The target was a DUF4362 domain-containing protein from Bacillus weihaiensis. Its site consisted mostly of strands and loops, with a short helical stretch, and mixed charged side chains with hydrophobic ones.

Target sequence: MNENELSRGVSSDFIPSVEDIVDSHGDIRNLETFFTYLEKVSEKVPETIRVVKYTTEGAPIIHDLAYDGENHIISTIDSTRDEFGQGDISRAICKSIEKEEMVDRTDYSLSGCDVVEHDRLILVEWE

Starting nanobody (VHH): DVQLVESGGGLVQPGGSLRLSCAASESIARMGLMAWYRQGPGEQRELVAVILSGGSTNYADSVKGRFTISRDNAKNMVYLLMSNLRPEDTAVYYCNRDELGPWGQGTQVTVSS

The predicted pose of the binder on its target:
Amino acid sequence: MNENELSRGVSSDFIPSVEDIVDSHGDIRNLETFFTYLEKVSEKVPETIRVVKYTTEGAPIIHDLAYDGENHIISTIDSTRDEFGQGDISRAICKSIEKEEMVDRTDYSLSGCDVVEHDRLILVEWE
Amino acid sequence: DVQLVESGGGLVQPGGSLRLSCAASESIARMGLMAWYRQGPGEQRELVAVILSGGSTNYADSVKGRFTISRDNAKNMVYLLMSNLRPEDTAVYYCNRDELGPWGQGTQVTVSS
């Protein structure tokens, strides 16, 4: 923990772990972990990942995706550090992750969720 | 870099209808997932409706059966048809691809008797 060097300028007490997928406004760390997760889902192997994104104000949005190995992805979105949004922890059961290839990017989104706030973009992969 | 501009709001009586429009400032990039959000006075912004590029939709329970999201991919337009409006639907409505921002000015809907 580098607490003394980070005490100034930190807008959040959340620090992603080394395993987390972190999307810093398109600069994605551990992207290979996301693709491994998609492979596990296609092979019906249970797996969980965490995707961390940031609002334009710098607040982390923490998105956990837990595939049960069968038909469901349990989605948990923690936006408690985002003062301008929902500001809560929300949980949904979702049917699938949808991939859409475009000219210069691929969009990955969660679909078929029983709580509509979870039908959203997970990641955008730029070519 | 794409800007999203909301329009179509106004003052309407309970039970009335409005159609909101969301226009992209450029037509170069294909729109993917799009959504409508709203924020009432003193409230946090909430997602109202979502539409995928393939046309699949989902809605908040509070608007299900009354609101219809649609898209015109050729025009890069997204719409929200609101019917049977209630005072609790009073809010500024925004369109966006996700909740991260940036947010436009939105369009005000006021439902008042």

At the start, the binder's CDR1 lay against target Arg105 and Arg120, its CDR2 reached Glu100, Val116 and Asp119, and its CDR3 met Lys53, Thr55, Thr56 and Arg120. Framework residues also touched the target. Numbering is sequential along each chain and follows no antibody scheme. All structures and binding effects came from computational prediction, and none was measured.

## Candidate 1: Ala29Ser

Binder Ala29, in CDR1, had no consistent contact with the target. Replacing it with serine left predicted binding essentially unchanged, and the starting design remained the baseline. The serine only grazed target Met102, while neighbouring binder Arg30 lost its backbone hydrogen bond to target Arg105.

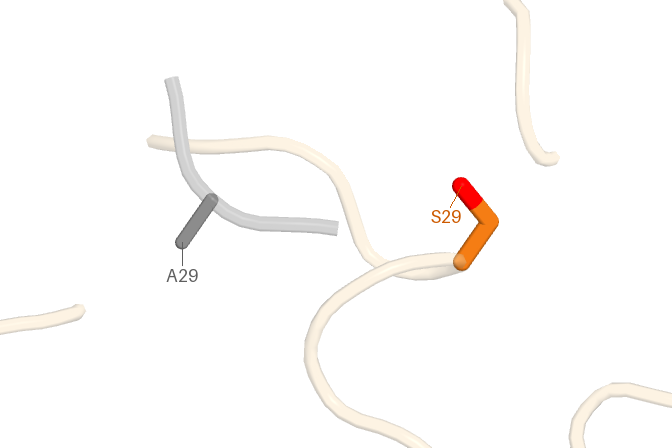
Ala29Ser, with the old binder overlaid on the new pose, the old side chain gray and the new one orange; target residues, blue in close-ups, were too distant to draw here. Here and below, any dashes link polar atoms that lie close in one sampled model; some don't hold up in repeat predictions, and the text doesn't count them.

## Candidate 2: Arg30Thr

Threonine replaced CDR1 Arg30, whose backbone hydrogen-bonded to target Arg105. The candidate was neither a better nor a poorer predicted binder and was set aside. Thr30 made the same bond, as might be expected of a main-chain contact.

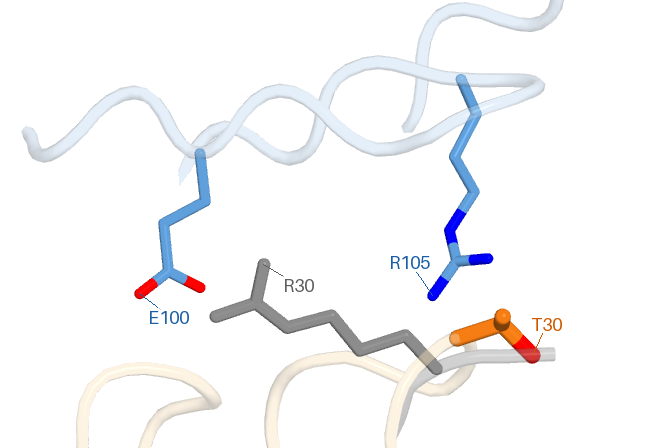
Arg30Thr beside target Glu100 and Arg105.

## Candidate 3: Leu52Arg

In CDR2, Leu52 lightly touched target Ser109 and Ser111. Arginine in its place was predicted to boost binding and entered the baseline.

Arg52 formed a salt bridge with target Glu98 and hydrogen bonds to Ser109 and the backbone of Leu110. A long, positive hydrogen-bond donor probably suited this polar, acidic patch, enough to outweigh contacts lost at binder Leu33, Arg45 and Asn58.

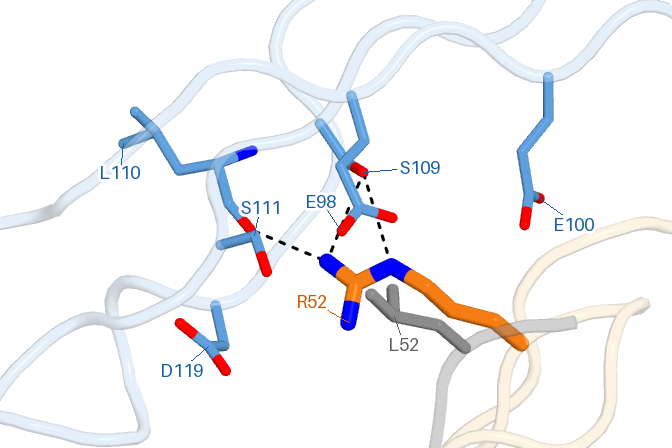
Leu52Arg among target Glu98, Ser109, Leu110, Ser111 and Asp119.

## Candidate 4: Ala29Ser/Arg97Glu

This candidate paired serine at the non-contacting Ala29 with a charge reversal in CDR3, where Arg97 formed a salt bridge with target Asp107 but also sat near the positive Arg105. It was a better predicted binder, and both replacements were carried forward.

Glu97 formed a salt bridge with target Arg105, and Ser29 brushed Met102, Asp104 and Arg105. Binder Leu33 gained a backbone hydrogen bond to target Asp107 and rested against Arg120 and Leu121. Since Ala29Ser alone had been neutral in the starting design, turning repulsion into attraction at position 97 was the likelier cause.

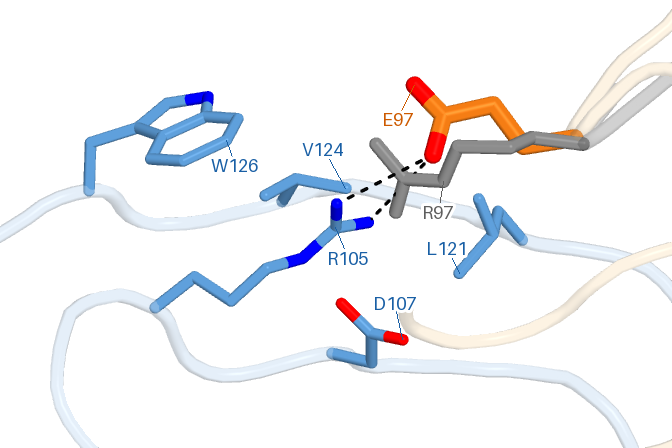
Arg97Glu with target Arg105, Asp107, Leu121, Val124 and Trp126.

## Candidate 5: Arg52Leu

Binder Arg52, by now paired with target Glu98 and Asp119 and hydrogen-bonded to Ser109 and Leu110, was changed back to leucine. The reversal gave a poorer predicted binder, so arginine stayed. Leucine made only a glancing contact with target Glu100, supporting the idea that arginine's polar contacts mattered.

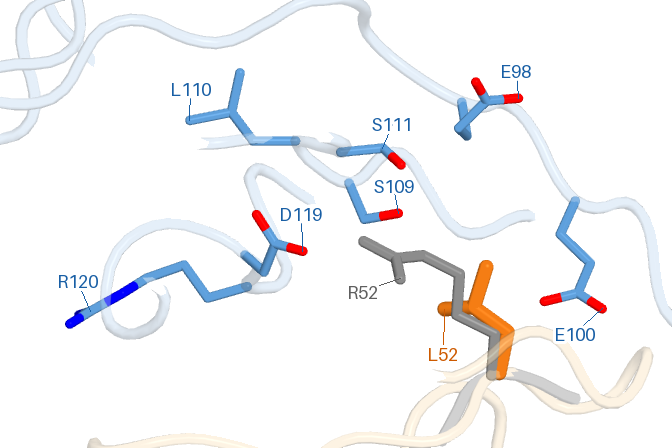
Arg52Leu with target Glu98, Glu100, Ser109, Leu110 and Asp119.

## Candidate 6: Tyr59Trp

Tyr59 in CDR2, which just reached target Val116, became tryptophan. Predicted binding hardly moved, and the baseline stood. The larger ring touched Val116 just as lightly, and the loss of a hydrogen bond from binder Arg45 to the backbone of target Phe84 had no evident cost.

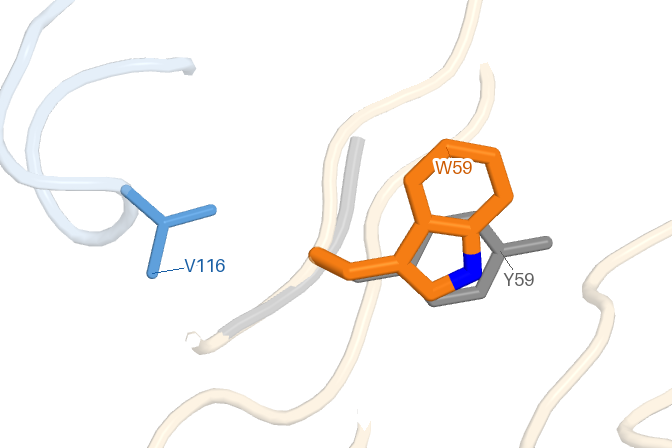
Tyr59Trp near target Val116.

## Candidate 7: Val50Ala

Alanine replaced CDR2 Val50, which had only marginal contact with target Asp119. This was predicted to diminish binding sharply, and valine was retained.

Ala50 had no lasting target contact. In addition, binder Arg52 lost its salt bridge with target Asp119, and binder Leu33 came away from target Arg120. Valine may have braced these neighbours, a role its own slight contact would not have revealed.

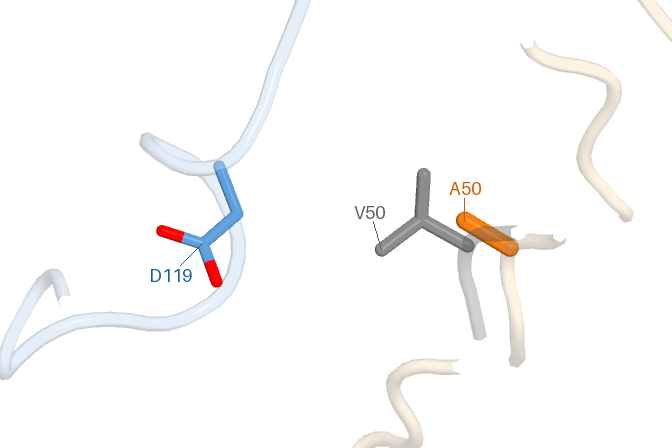
Val50Ala near target Asp119.

## Candidate 8: Leu100Phe

Leu100 in CDR3 nestled against target Lys53, Thr55 and Ile61 and shared a main-chain hydrogen bond with Thr56. Phenylalanine there made a poorer predicted binder and was not kept.

The ring preserved the packing and also reached target Arg120, but the Thr56 bond disappeared, as did the bond from binder Arg45 to target Phe84. The extra bulk plausibly displaced the CDR3 backbone.

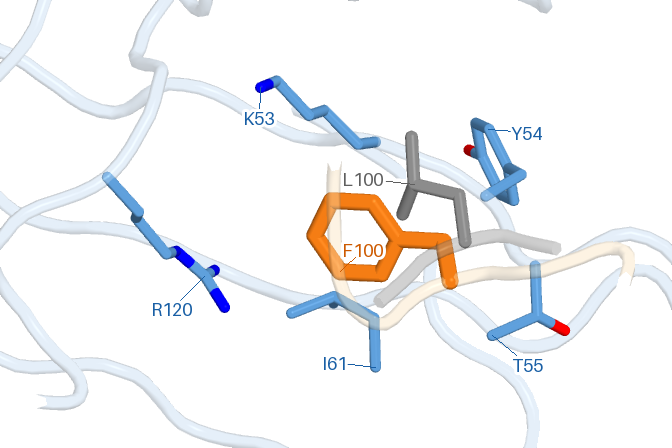
Leu100Phe among target Lys53, Tyr54, Thr55, Ile61 and Arg120.

## Candidate 9: Gly54Ala/Tyr59His

Two CDR2 residues changed together: Gly54, whose backbone hydrogen-bonded to target Glu100, and Tyr59, at the edge of target Val116. The result was a comparable predicted binder, and neither replacement was adopted. Both contacts persisted, while binder Ser53 switched to bonding Glu100 through its backbone.

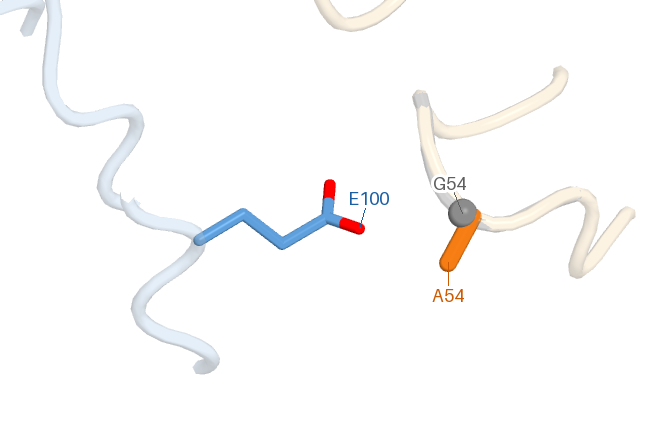
Gly54Ala beside target Glu100.

## Candidate 10: Leu33Tyr/Glu97Tyr

Tyrosines replaced CDR1 Leu33, which lay against target Arg120 and Leu121 with its backbone bonded to Asp107, and CDR3 Glu97, the partner of target Arg105. Together they made a far poorer predicted binder, and both were dropped.

Tyr33 contacted target Asp119, Arg120 and Leu121, trading the Asp107 bond for one to the Asp119 backbone. Tyr97 lost the salt bridge and merely skimmed Leu121. Either replacement, or both, could have been responsible.

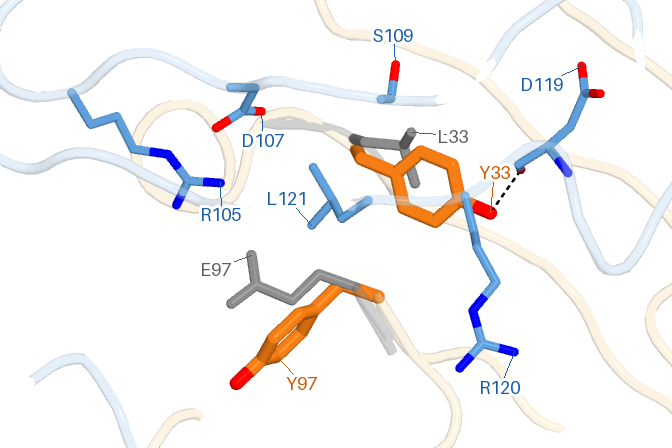
Leu33Tyr/Glu97Tyr with target Arg105, Asp107, Asp119, Arg120 and Leu121.

## Candidate 11: Glu97Ile

Binder Glu97, with its salt bridge to target Arg105, was next changed on its own. Isoleucine was predicted to diminish binding greatly, so glutamate remained. The new side chain made only faint contact with target Leu121. Alongside the arginine and tyrosine variants, this suggested that the position needed a negative charge facing Arg105.

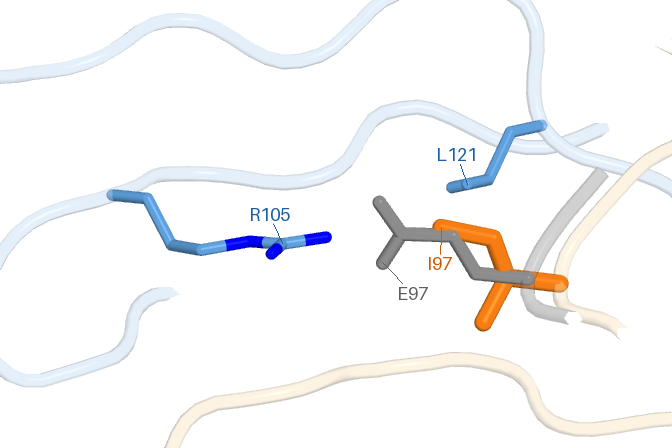
Glu97Ile with target Arg105 and Leu121.

## Candidate 12: Ser53Tyr

Ser53 in CDR2 hydrogen-bonded to target Glu100 and leaned on Met102. With tyrosine there, the candidate was a better predicted binder and became the baseline.

Tyr53 bonded to Glu100 through its backbone and still lay against Met102, while binder Glu97 gained contact with target Leu121. An aromatic ring probably offered the flexible methionine a broader surface than serine could.

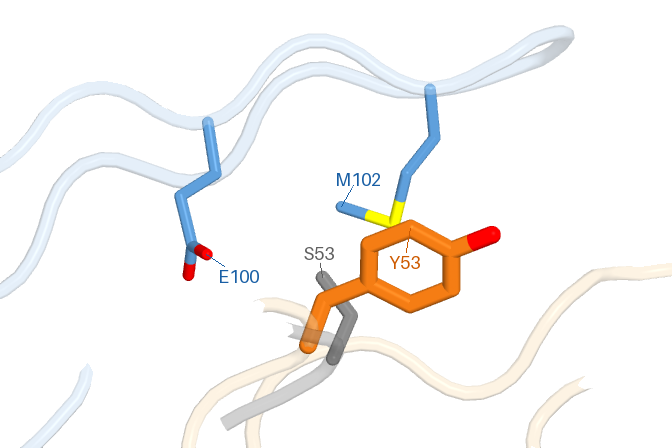
Ser53Tyr beside target Glu100 and Met102.

## Candidate 13: Tyr53Gly

Glycine then replaced binder Tyr53, which contacted target Glu100 and Met102. The change was predicted to diminish binding, and tyrosine was kept.

The backbone bond to Glu100 survived but the Met102 packing did not, pointing to a contribution from the ring. Binder Arg45 and Glu97 also lost contacts with target Gln86 and Leu121, respectively.

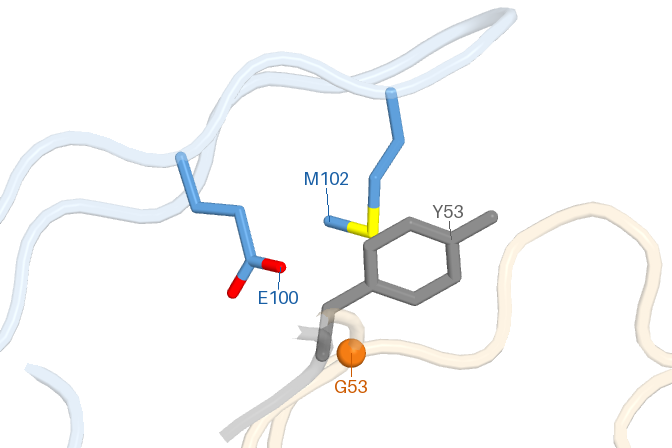
Tyr53Gly beside target Glu100 and Met102.

## Candidate 14: Arg52Glu

Binder Arg52 bridged target Glu98 and Asp119, hydrogen-bonded to Ser109 and Leu110, and rested on Ser111. Reversing its charge produced a much poorer predicted binder, leaving the baseline as it was.

Glu52 kept a bond to Ser109 but sat near the acidic Glu100 and Asp119, and binder Glu97 lost its packing against target Leu121. Repulsion on top of lost salt bridges likely explained why glutamate cost more than leucine had.

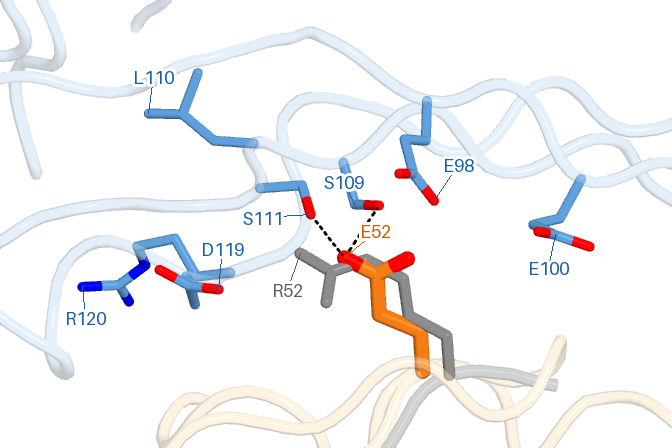
Arg52Glu among target Glu98, Glu100, Ser109 and Asp119.

## Candidate 15: Leu33Pro

Proline replaced binder Leu33, which touched target Arg120 and Leu121 and bonded to Asp107 through its backbone. It was predicted to diminish binding severely and was discarded.

Pro33 retained only the Leu121 contact. Binder Arg52, Tyr53 and Pro102 also lost contacts with target Ser109, Glu100 and Thr56, respectively. Proline lacks an amide hydrogen and constrains the main chain, which probably broke the Asp107 bond and unsettled the wider interface.

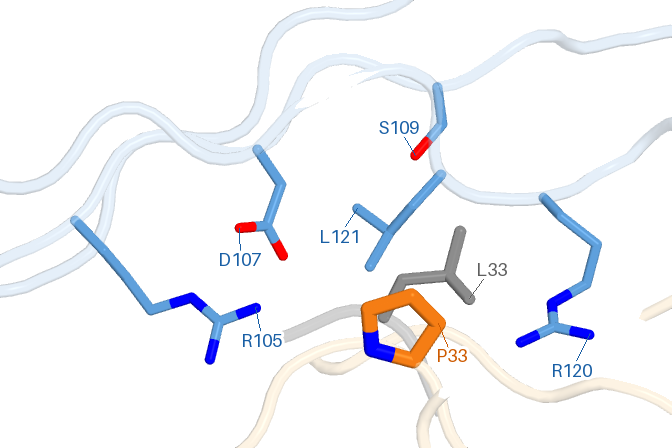
Leu33Pro with target Arg105, Asp107, Ser109, Arg120 and Leu121.

## Candidate 16: Tyr59Val

Binder Tyr59, still in light contact with target Val116, became valine. This made no appreciable difference to predicted binding, and tyrosine stayed. Like tryptophan and histidine, valine only grazed Val116, suggesting a tolerant position on the rim.

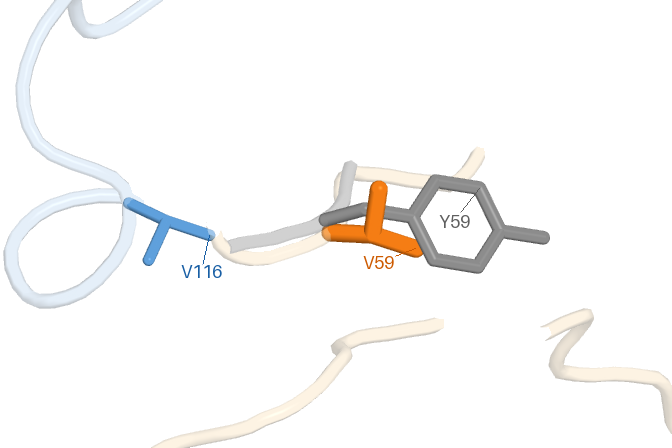
Tyr59Val near target Val116.

## The final design

The best design was candidate 12, carrying Ala29Ser/Leu52Arg/Ser53Tyr/Arg97Glu. It was a far better predicted binder than the starting nanobody, and its interface was modelled with confidence.

Final sequence: DVQLVESGGGLVQPGGSLRLSCAASESISRMGLMAWYRQGPGEQRELVAVIRYGGSTNYADSVKGRFTISRDNAKNMVYLLMSNLRPEDTAVYYCNEDELGPWGQGTQVTVSS

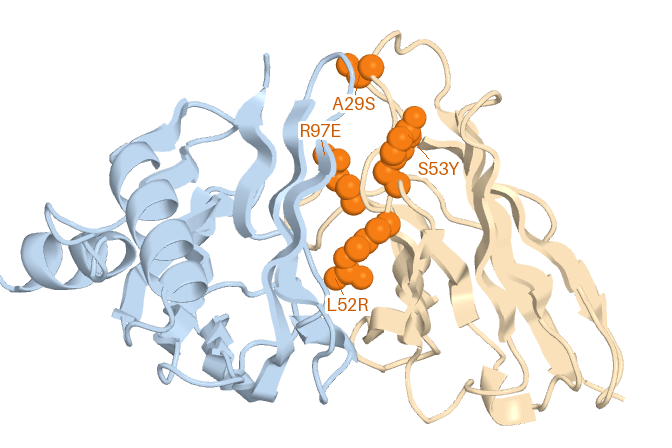
The final complex, with the target pale blue, the binder pale orange and side chains that differ from the start as orange spheres.

## What the predictions favored

The predictions favored charges matched to each patch of the target: arginine at binder position 52, facing Glu98 and Asp119, and glutamate at 97, facing Arg105. They preferred tyrosine at 53 against target Met102, and leucines at 33 and 100, which combined packing with backbone bonds to target Asp107 and Thr56. Valine at 50 appeared to support its neighbours.

Binder Arg45, Leu47, Asn58, Glu99, Pro102 and Trp103 also lined the final interface, but their preferences were untested. Positions 29, 30, 54 and 59 tolerated the replacements tried.

The changes to avoid, by these predictions, were removing or reversing the charges at 52 and 97, shrinking position 50 to alanine or 53 to glycine, and introducing residues that cost a backbone hydrogen bond at the two leucines, as proline did at 33 and phenylalanine did at 100.